Redesigning an antibody against azurin, mutant by mutant

The target is azurin, a small copper protein from bacteria. Its sequence, as modelled here: MQYDNNELTAPATCKEITVTLHHTGKLAKEAMGHNWVLVNTPDVAAVANAGMAAGLASNYVAAGDKRVLAATKVVGGGESTSVTFSTAALKKGGSYAYLCTFPGHYALMHGTFKFE

The starting antibody has a heavy chain (HC) and a light chain (LC), each numbered sequentially from its own first residue: VH: DVQLQESGPSLVKPSQTLSLTCSVTGDSIAFQFWSWIRKFPGNRLEYMGFVLYAEITGYNPSLKSRISITRDTSKNQYYLDLNSVTTEDTATYYCANLGDDYWGQGTLVTVSA VL: DIVLTQSPATLSVTPGNSVSLSCRASQSVHLFLHWYQQKSHESPRLLIKYASTRFSGIPSRFSGSGSGTDFTLSINSVETEDFGMYFCQQDSKQNRTFGGGTKLEIK

The two are predicted to dock like this:
Amino acid sequence: MQYDNNELTAPATCKEITVTLHHTGKLAKEAMGHNWVLVNTPDVAAVANAGMAAGLASNYVAAGDKRVLAATKVVGGGESTSVTFSTAALKKGGSYAYLCTFPGHYALMHGTFKFE
Amino acid sequence: DVQLQESGPSLVKPSQTLSLTCSVTGDSIAFQFWSWIRKFPGNRLEYMGFVLYAEITGYNPSLKSRISITRDTSKNQYYLDLNSVTTEDTATYYCANLGDDYWGQGTLVTVSA
Amino acid sequence: DIVLTQSPATLSVTPGNSVSLSCRASQSVHLFLHWYQQKSHESPRLLIKYASTRFSGIPSRFSGSGSGTDFTLSINSVETEDFGMYFCQQDSKQNRTFGGGTKLEIK
Repeated sequence: MQYDNNELTAPATCKEITVTLHHTGKLAKEAMGHNWVLVNTPDVAAVANAGMAAGLASNYVAAGDKRVLAATKVVGGGESTSVTFSTAALKKGGSYAYLCTFPGHYALMHGTFKFE
Repeated sequence: DVQLQESGPSLVKPSQTLSLTCSVTGDSIAFQFWSWIRKFPGNRLEYMGFVLYAEITGYNPSLKSRISITRDTSKNQYYLDLNSVTTEDTATYYCANLGDDYWGQGTLVTVSA
Repeated sequence: DIVLTQSPATLSVTPGNSVSLSCRASQSVHLFLHWYQQKSHESPRLLIKYASTRFSGIPSRFSGSGSGTDFTLSINSVETEDFGMYFCQQDSKQNRTFGGGTKLEIK
């Protein structure tokens, strides 16, 4: 249970970014779901905790959470999902992190997103 | 209010297994990750590992061959087993939820013949 | 493993003076660096998360700075209750590690 990388980079010249998440495990999304959620780095734990309370039906992301910059849905083993998001709210050189908000997963599933 | 409390023996002989219990009140251990940390004489802290749902664990590589962290959600407790202890394992052991900064009071375990 | 080296090991200070404590990581931890205080006979408590964000209830005389490999905890006008151990801790990688600690003691 972990992302393949702990760092992702996108050029600051990009206007849109697509992130594709492949769940290479075998368990259903109810038992071992994964998503990809982009936040400002200080917000990692707070977004994870709010997502846990929001539940699977909300893809473990609280509705209207302003701290969430982009999010995929939750997928189970063998599934894939993508999110395409605008970079308008990102700053070159800003401090961004990504995490899985499935309950408890951010302990192992987080990384740095560089917008350079 | 969330409280964590360590319990177990204060004295363990070399080569035995050190077994500790963390009792949690005020929140369910079914959620988030739950850690063990120890403080050696001389005030050095060492992260030992964690457990989360589906008994998923992450262990400090230096302890991987000797450590087991488990839980019992029906008792709202999680556990540390450290096998084959030596005097170098003498430390104060803490259970903790690092995400929300909840710590037990710590329990001193002395490993001595 | 990411090694966190704290310096100095011991820092003697007269109350009212300001101090800075250093934490250096063996490789970049970005902003995934946290500061804990542990006083005698107490459990550790979180002071600063993500390099510079004070945890709830922490006095404003505590501040953190840095990114990547070099981090600083500053205490402006040290008070008598501030004496004790200070640890940095990283969670940039799966294996969380602590620094060796700095003991803050009365001069």

Everything below, structures and binding effects alike, is a computational prediction; no laboratory measurements were used.

The first mutant carried two LC mutations, Leu31Ile in CDR-L1 and Tyr50Pro in CDR-L2. With both installed, the antibody was predicted to be an inferior binder to the starting design, which therefore stayed the current lead. Ile31 kept a greasy side chain of similar size, while Pro50 gave up an aromatic ring and a hydroxyl. Neither the lead nor the mutant settled into a reliable modelled position on azurin, so no contacts can explain the drop or divide it between the two.

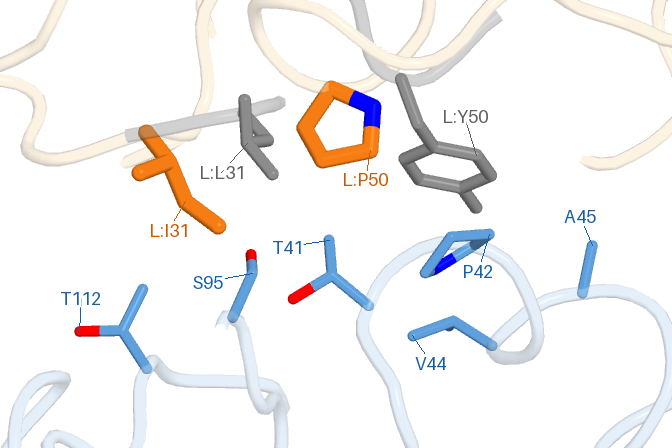
Close-up of LC Tyr50Pro and Leu31Ile with azurin's Thr41, Pro42, Val44, Ala45, Ser95 and Thr112; the old side chains are gray, the new ones orange and the target residues blue. Dashes in these pictures mark polar contacts in a single prediction; the discussion ignores those that don't recur across predictions.

Next came HC Tyr53Thr, in CDR-H2, together with LC His30Glu, in CDR-L1. For this pair, the predicted affinity declined, and the current lead was kept. Thr53 was much smaller than the tyrosine and had no ring; Glu30 put a negative charge where a histidine had been. The model still gave no dependable view of the interface, before or after, so the cause stays open.

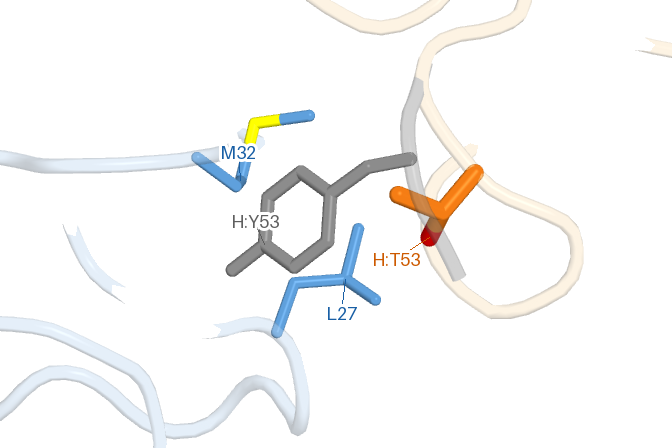
Close-up of HC Tyr53Thr with azurin's Leu27 and Met32, the old binder laid onto the new pose.

Let's talk about HC Phe50Tyr and LC Thr53Met, one in each chain's second CDR. Together they were predicted to hurt binding, so the current lead did not change. The tyrosine added a hydroxyl to an otherwise similar ring, and the methionine replaced a small polar side chain with a long, flexible, nonpolar one. With both complexes poorly resolved in the model, neither mutation can be singled out.

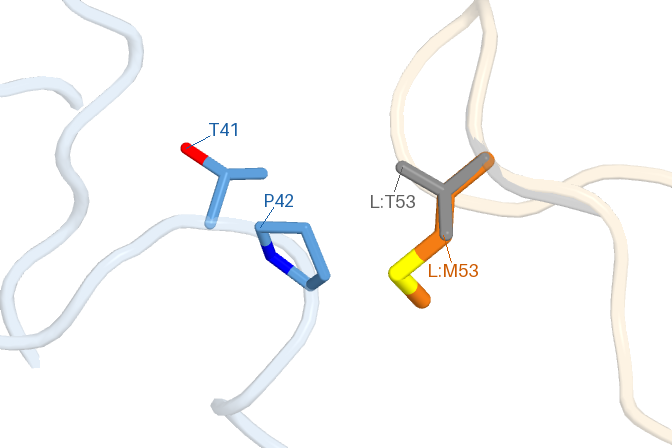
Close-up of LC Thr53Met with azurin's Thr41 and Pro42, the old binder laid onto the new pose.

The following mutant paired LC Tyr50Phe in CDR-L2 with LC Arg96Lys in CDR-L3. If tested, it should come out behind the current lead, which was retained. Both changes were conservative on paper: Phe50 lost only the tyrosine's hydroxyl, and Lys96 kept the positive charge but not arginine's broad, flat end group. No trustworthy contacts were available to show which loss mattered.

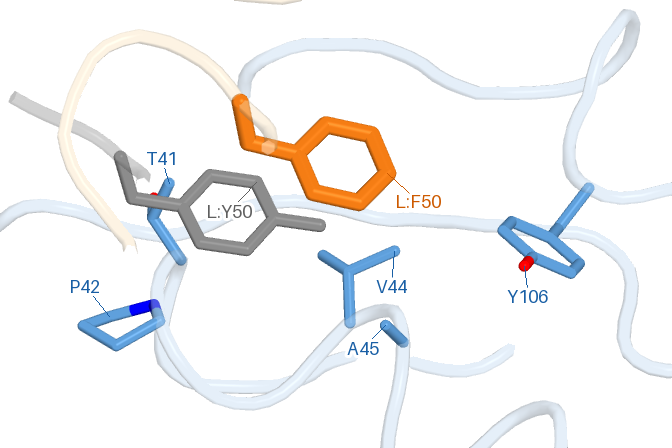
Close-up of LC Tyr50Phe with azurin's Thr41, Pro42, Val44, Ala45 and Tyr106.

Then LC Leu31Val and LC Tyr50Ala were tried together. The thing to know about this pair is that it was predicted to weaken the interaction with azurin, leaving the current lead in place. Both side chains shrank, position 50 far more than position 31, which meant less surface to offer a partner. That may have contributed, but the modelled placement was too uncertain to confirm it.

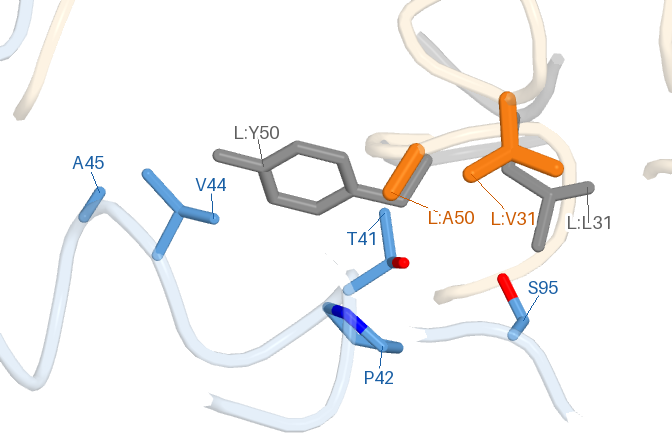
Close-up of LC Tyr50Ala and Leu31Val with azurin's Thr41, Pro42, Val44, Ala45 and Ser95.

Another double mutant combined HC Phe31Leu, in CDR-H1, with LC Tyr50Leu. With these two installed, the antibody was predicted to be the poorer binder, and the current lead carried on. Each mutation swapped an aromatic ring for a branched, nonpolar side chain. Position 50 had now been tried with several replacements, always alongside a second mutation, so its own share remained unproven. Again, no settled contacts were there to help.

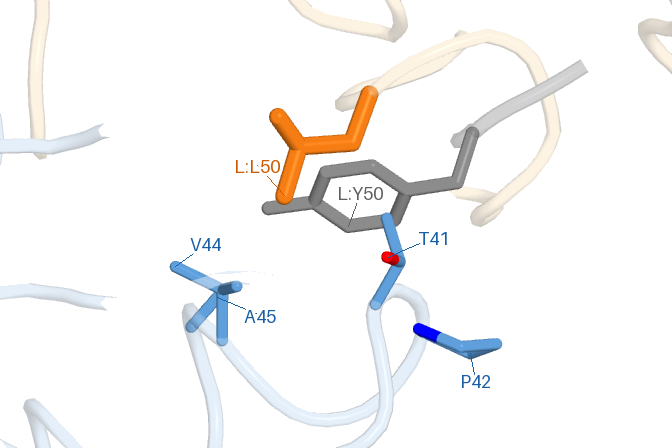
Close-up of LC Tyr50Leu with azurin's Thr41, Pro42, Val44 and Ala45.

LC Leu31Tyr was next, joined by LC Asp91Gly in CDR-L3. For this mutant, the predicted affinity fell, and the current lead was still the starting antibody. Tyr31 brought a bulky aromatic ring, while Gly91 removed a charged side chain and left a more flexible backbone. Either could have been the problem; the unsettled pose gave no way to choose.

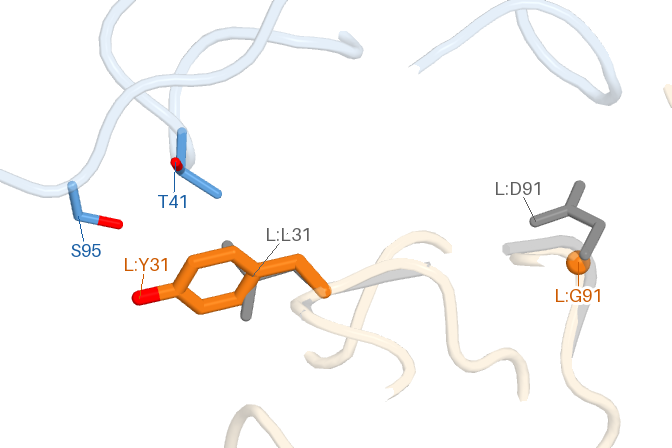
Close-up of LC Leu31Tyr with azurin's Thr41 and Ser95, the old binder laid onto the new pose.

Let's talk about LC Phe32Trp, a single mutation in CDR-L1. It was predicted to help binding, and it became the current lead. Phe32 had no reliable contacts in the model, whereas Trp32 packed against azurin's Ala97, His110 and Gly111. A likely reason is that tryptophan's larger aromatic surface covered this patch better. Since nothing else was changed, the predicted gain belongs to this mutation.

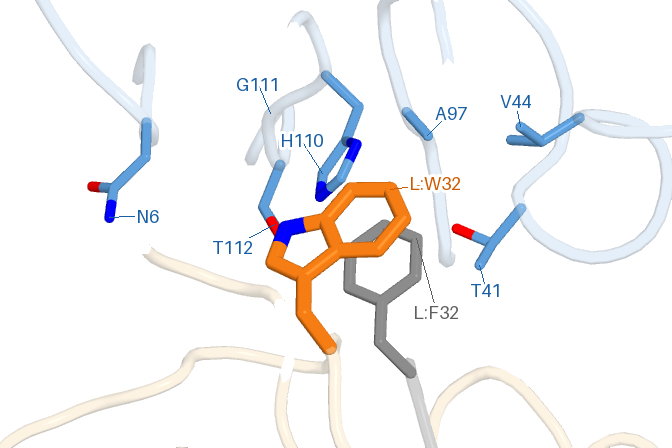
Close-up of LC Phe32Trp with azurin's Asn6, Thr41, Val44, Ala97, His110, Gly111 and Thr112.

The new lead was then given LC Trp32Thr and LC Tyr50Thr. If tested, this mutant should come out far behind the current lead, so it was dropped. Before the change, Trp32 lay against Ala97, His110 and Gly111, and Tyr50 lay against Thr41 and Val44. Afterward neither threonine had a dependable contact. Losing two aromatic surfaces at once probably explains much of the fall, though the split between them is unknown.

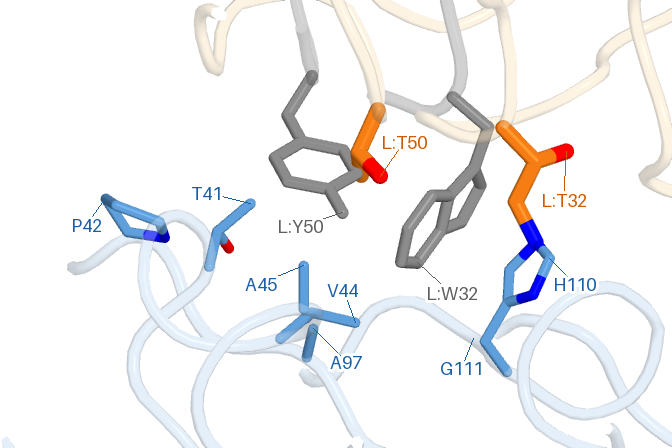
Close-up of LC Trp32Thr and Tyr50Thr with azurin's Thr41, Pro42, Val44, Ala45, Ala97, His110 and Gly111.

HC Phe31Asp and LC Trp32Gln followed. The thing to know about this pair is that it was predicted to weaken the interaction severely, and the current lead stayed put. In the lead, Phe31 packed on azurin's Pro103 and Trp32 on Ala97, His110 and Gly111. With a charged residue at one site and a polar one at the other, the model no longer held a credible position. Giving up nonpolar contact at both sites is a plausible cause.

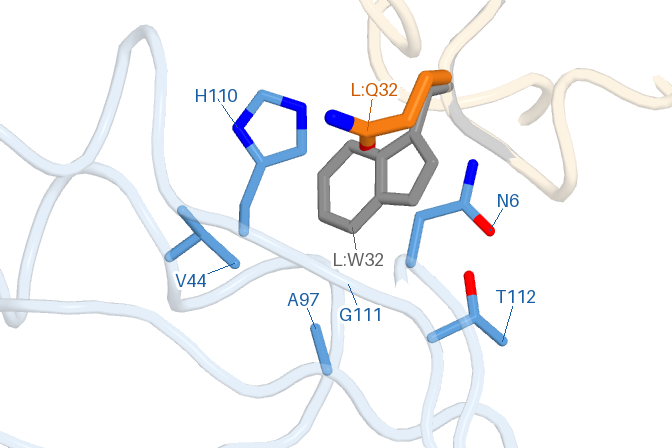
Close-up of LC Trp32Gln with azurin's Asn6, Val44, Ala97, His110, Gly111 and Thr112, the variant laid onto the earlier design's pose.

HC Phe31Asn and LC Ser92Asn, the latter in CDR-L3, were introduced together. With both installed, the antibody was predicted to be a superior binder, and it took over as the current lead. HC Asn31 still packed on Pro103, as the phenylalanine had. LC Ser92 had made only slight contact with azurin's Asn6 and His110, whereas Asn92 formed a hydrogen bond to Asn6. That new bond may have helped, but the two mutations were not separated.

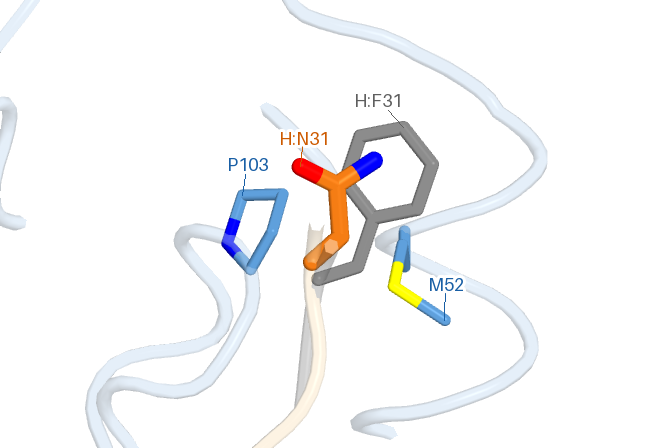
Close-up of HC Phe31Asn with azurin's Met52 and Pro103.

Two more heavy-chain mutations came next, Phe33Leu in CDR-H1 and Tyr53Arg in CDR-H2. For this mutant, the predicted affinity improved, making it the current lead. Leu33 kept the packing on azurin's Ala107 and Leu108. Arg53 kept only the packing on Phe102, losing the tyrosine's contact with His105 and its hydrogen bonds to His105 and the backbone of Ala31. Elsewhere, HC Asn31 gained packing on Met52 and a backbone-to-backbone hydrogen bond with Gly104, and LC Tyr50 gained packing on Pro42. Those gains may have outweighed the losses, but credit can't be assigned to either mutation.

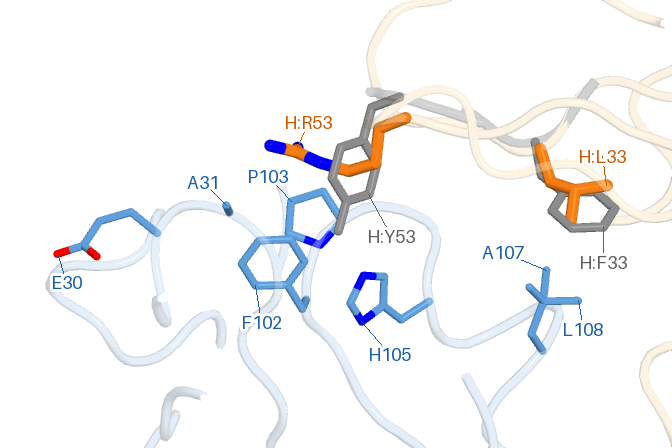
Close-up of HC Tyr53Arg and Phe33Leu with azurin's Glu30, Ala31, Phe102, Pro103, His105, Ala107 and Leu108.

Let's talk about LC Tyr50Arg, made alone. It was predicted to hurt binding badly, and the current lead was kept. Tyr50 had packed on Thr41, Pro42 and Val44. Arg50 held on to Thr41 and Val44 and added a side-chain hydrogen bond to the backbone of Thr41, but it lost Pro42. Farther away, LC His30 gained packing on Thr112 while HC Asn31 lost Met52. These shifts look too modest to account for so large a drop; an aromatic ring may simply suit this mostly nonpolar patch better than a charged chain.

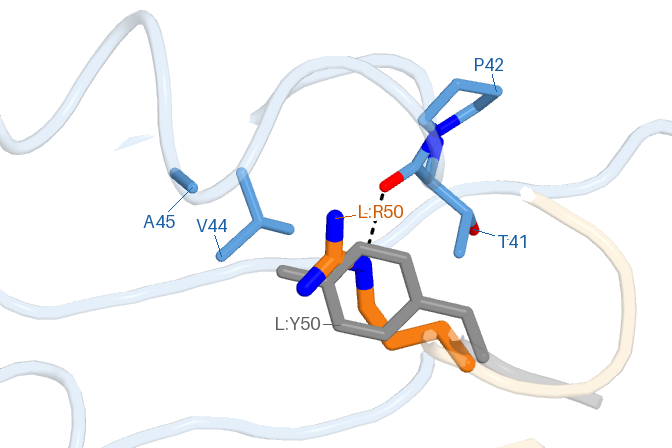
Close-up of LC Tyr50Arg with azurin's Thr41, Pro42, Val44 and Ala45.

The next pair was HC Ala30Leu, in CDR-H1, and LC Leu31Gln, in CDR-L1. If tested, it should come out far ahead of the previous lead, and it became the current lead. HC Ala30 had no steady contact with azurin, and Leu30 managed only a light touch on Pro103. The light chain changed more: Leu31 had only grazed Thr41, Ser95 and Thr112, while Gln31 packed on Thr41 and Thr112, hydrogen-bonded to both, and reached the backbone of Tyr96 with another hydrogen bond. LC His30 gained packing on Thr112 but lost a hydrogen bond to Asn6, and HC Asn31 lost its packing on Pro103. A polar side chain suited to these polar neighbors is a likely contributor, though Leu30 came along with it.

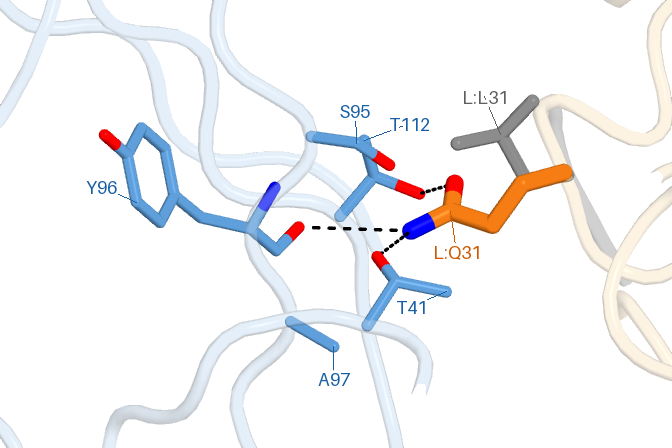
Close-up of LC Leu31Gln with azurin's Thr41, Ser95, Tyr96, Ala97 and Thr112.

HC Asp100Phe, in CDR-H3, was then combined with LC Asp91Leu, in CDR-L3. The thing to know about this pair is that it was predicted to weaken the interaction by a large margin, so the current lead remained. Asp100 had hydrogen-bonded to azurin's Asn49, and Phe100 had no steady contact. LC position 91 bonded to His110 through its own backbone, and Leu91 preserved that. Other contacts shifted too: HC Arg53 lost Phe102, and LC Asn92 lost a backbone hydrogen bond to Asn6. Loss of the Asp100 bond is a reasonable suspect, not a proven one.

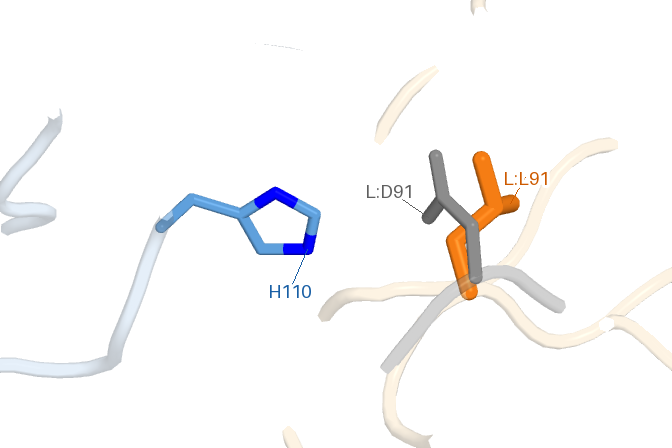
Close-up of LC Asp91Leu with azurin's His110.

Position 100 changed again in HC Asp100Leu, this time beside LC Trp32Gln. With these installed, the antibody was predicted to be a far inferior binder, and the current lead was unchanged. At stake were Asp100's hydrogen bond to Asn49 and Trp32's packing on Ala97, His110 and Gly111, along with its hydrogen bond to Thr112. The mutant had no dependable placement, so none of these could be counted on. Leucine cannot form a side-chain hydrogen bond, and glutamine lacks the aromatic surface; either loss, or both, could be responsible.

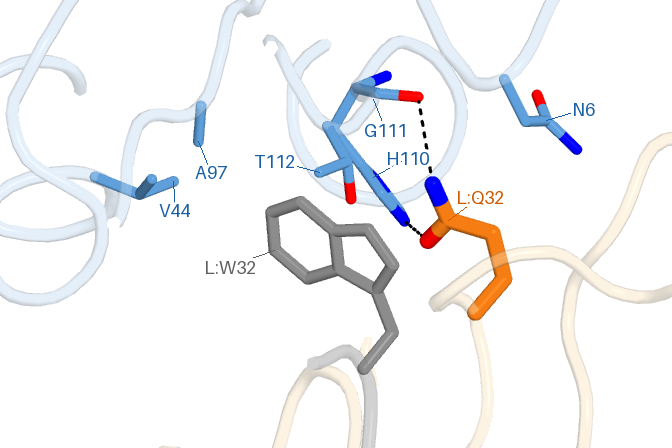
Close-up of LC Trp32Gln with azurin's Asn6, Val44, Ala97, His110, Gly111 and Thr112.

LC Asp91Ser was made on its own. For this mutant, the predicted affinity held about steady, and the current lead was not replaced. Like the aspartate, Ser91 hydrogen-bonded to His110 through its backbone. The neighboring Asn92 lost its backbone hydrogen bond to Asn6, without a clear predicted cost. Because the main contact here did not use the side chain, a change of side chain was probably easy to absorb.

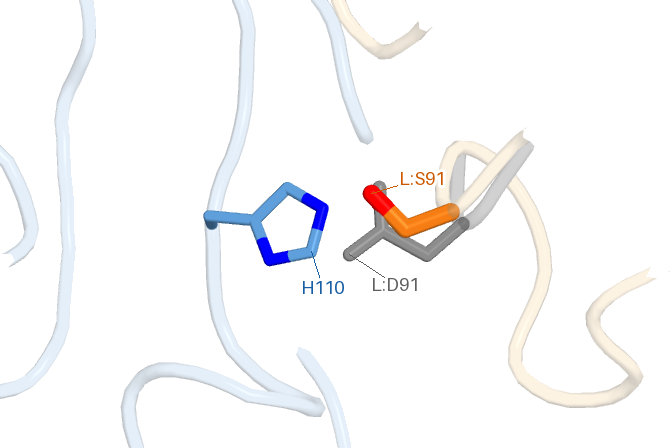
Close-up of LC Asp91Ser with azurin's His110.

Let's talk about HC Leu33Gln and LC Asn92Asp. As a pair they were predicted to hurt binding, and the current lead stood. Leu33 had packed on Ala107 and Leu108; Gln33 kept only Leu108. Asp92 preserved both of Asn92's hydrogen bonds to Asn6. Packing by HC Leu52 on Gly104 and by LC Tyr50 on Pro42 also disappeared, while LC Asp91 gained packing on His110 and LC Arg96 on Leu108. Polar glutamine was probably a poorer match for this nonpolar spot, but the pair was never split.

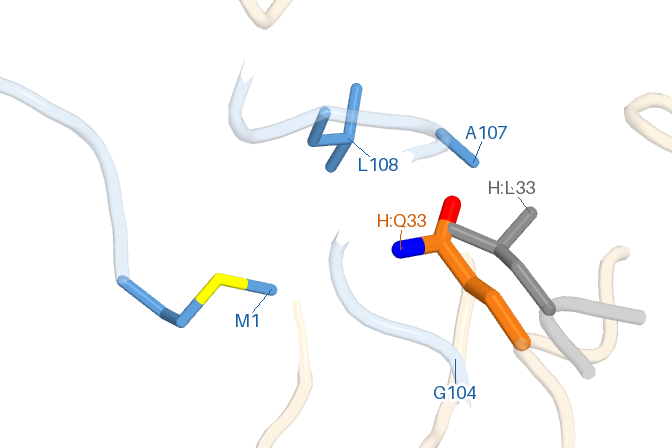
Close-up of HC Leu33Gln with azurin's Met1, Gly104, Ala107 and Leu108.

The overall best was therefore the mutant that introduced HC Ala30Leu and LC Leu31Gln. It also carried HC Phe31Asn, Phe33Leu and Tyr53Arg, and LC Phe32Trp and Ser92Asn. It was predicted to bind far better than the starting antibody, with a confidently modelled interface. Its sequence: VH: DVQLQESGPSLVKPSQTLSLTCSVTGDSILNQLWSWIRKFPGNRLEYMGFVLRAEITGYNPSLKSRISITRDTSKNQYYLDLNSVTTEDTATYYCANLGDDYWGQGTLVTVSA VL: DIVLTQSPATLSVTPGNSVSLSCRASQSVHQWLHWYQQKSHESPRLLIKYASTRFSGIPSRFSGSGSGTDFTLSINSVETEDFGMYFCQQDNKQNRTFGGGTKLEIK

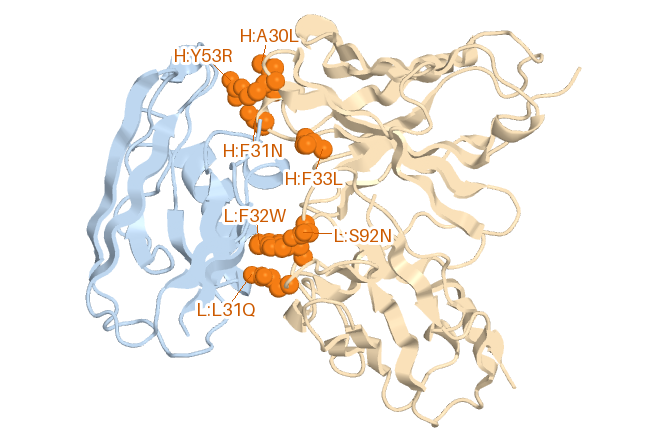
The whole final complex, with azurin pale blue, the antibody pale orange and the side chains that differ from the start shown as orange spheres.

What does azurin want from a binder at this site? The predictions favor an aromatic anchor at LC 32, above all tryptophan, against Ala97, His110 and Gly111. Phenylalanine was predicted to be weaker there, and threonine and glutamine appeared only in mutants that fell far behind. LC 50 favors tyrosine, packed on Thr41, Pro42 and Val44. Arginine alone was predicted to be costly, and every other replacement sat in a losing pair.

Beside them, LC 31 seems to want a side chain that can hydrogen-bond with Thr41, Thr112 and the Tyr96 backbone. Glutamine did this, though its gain was shared with HC Leu30. Asparagine at LC 92 offers a hydrogen bond to Asn6, and LC 91 works mainly through its backbone, so serine was tolerated.

On the heavy chain, the predictions favor a nonpolar residue at position 33, facing Ala107 and Leu108, and aspartate at position 100, bonded to Asn49. Asn31 and Arg53 belong to the best design, but their separate effects are unknown. The changes to avoid are stripping the aromatic rings from LC 32 and 50 and, with less certainty because the tests were paired, replacing HC Asp100 with a nonpolar residue or making HC 33 polar.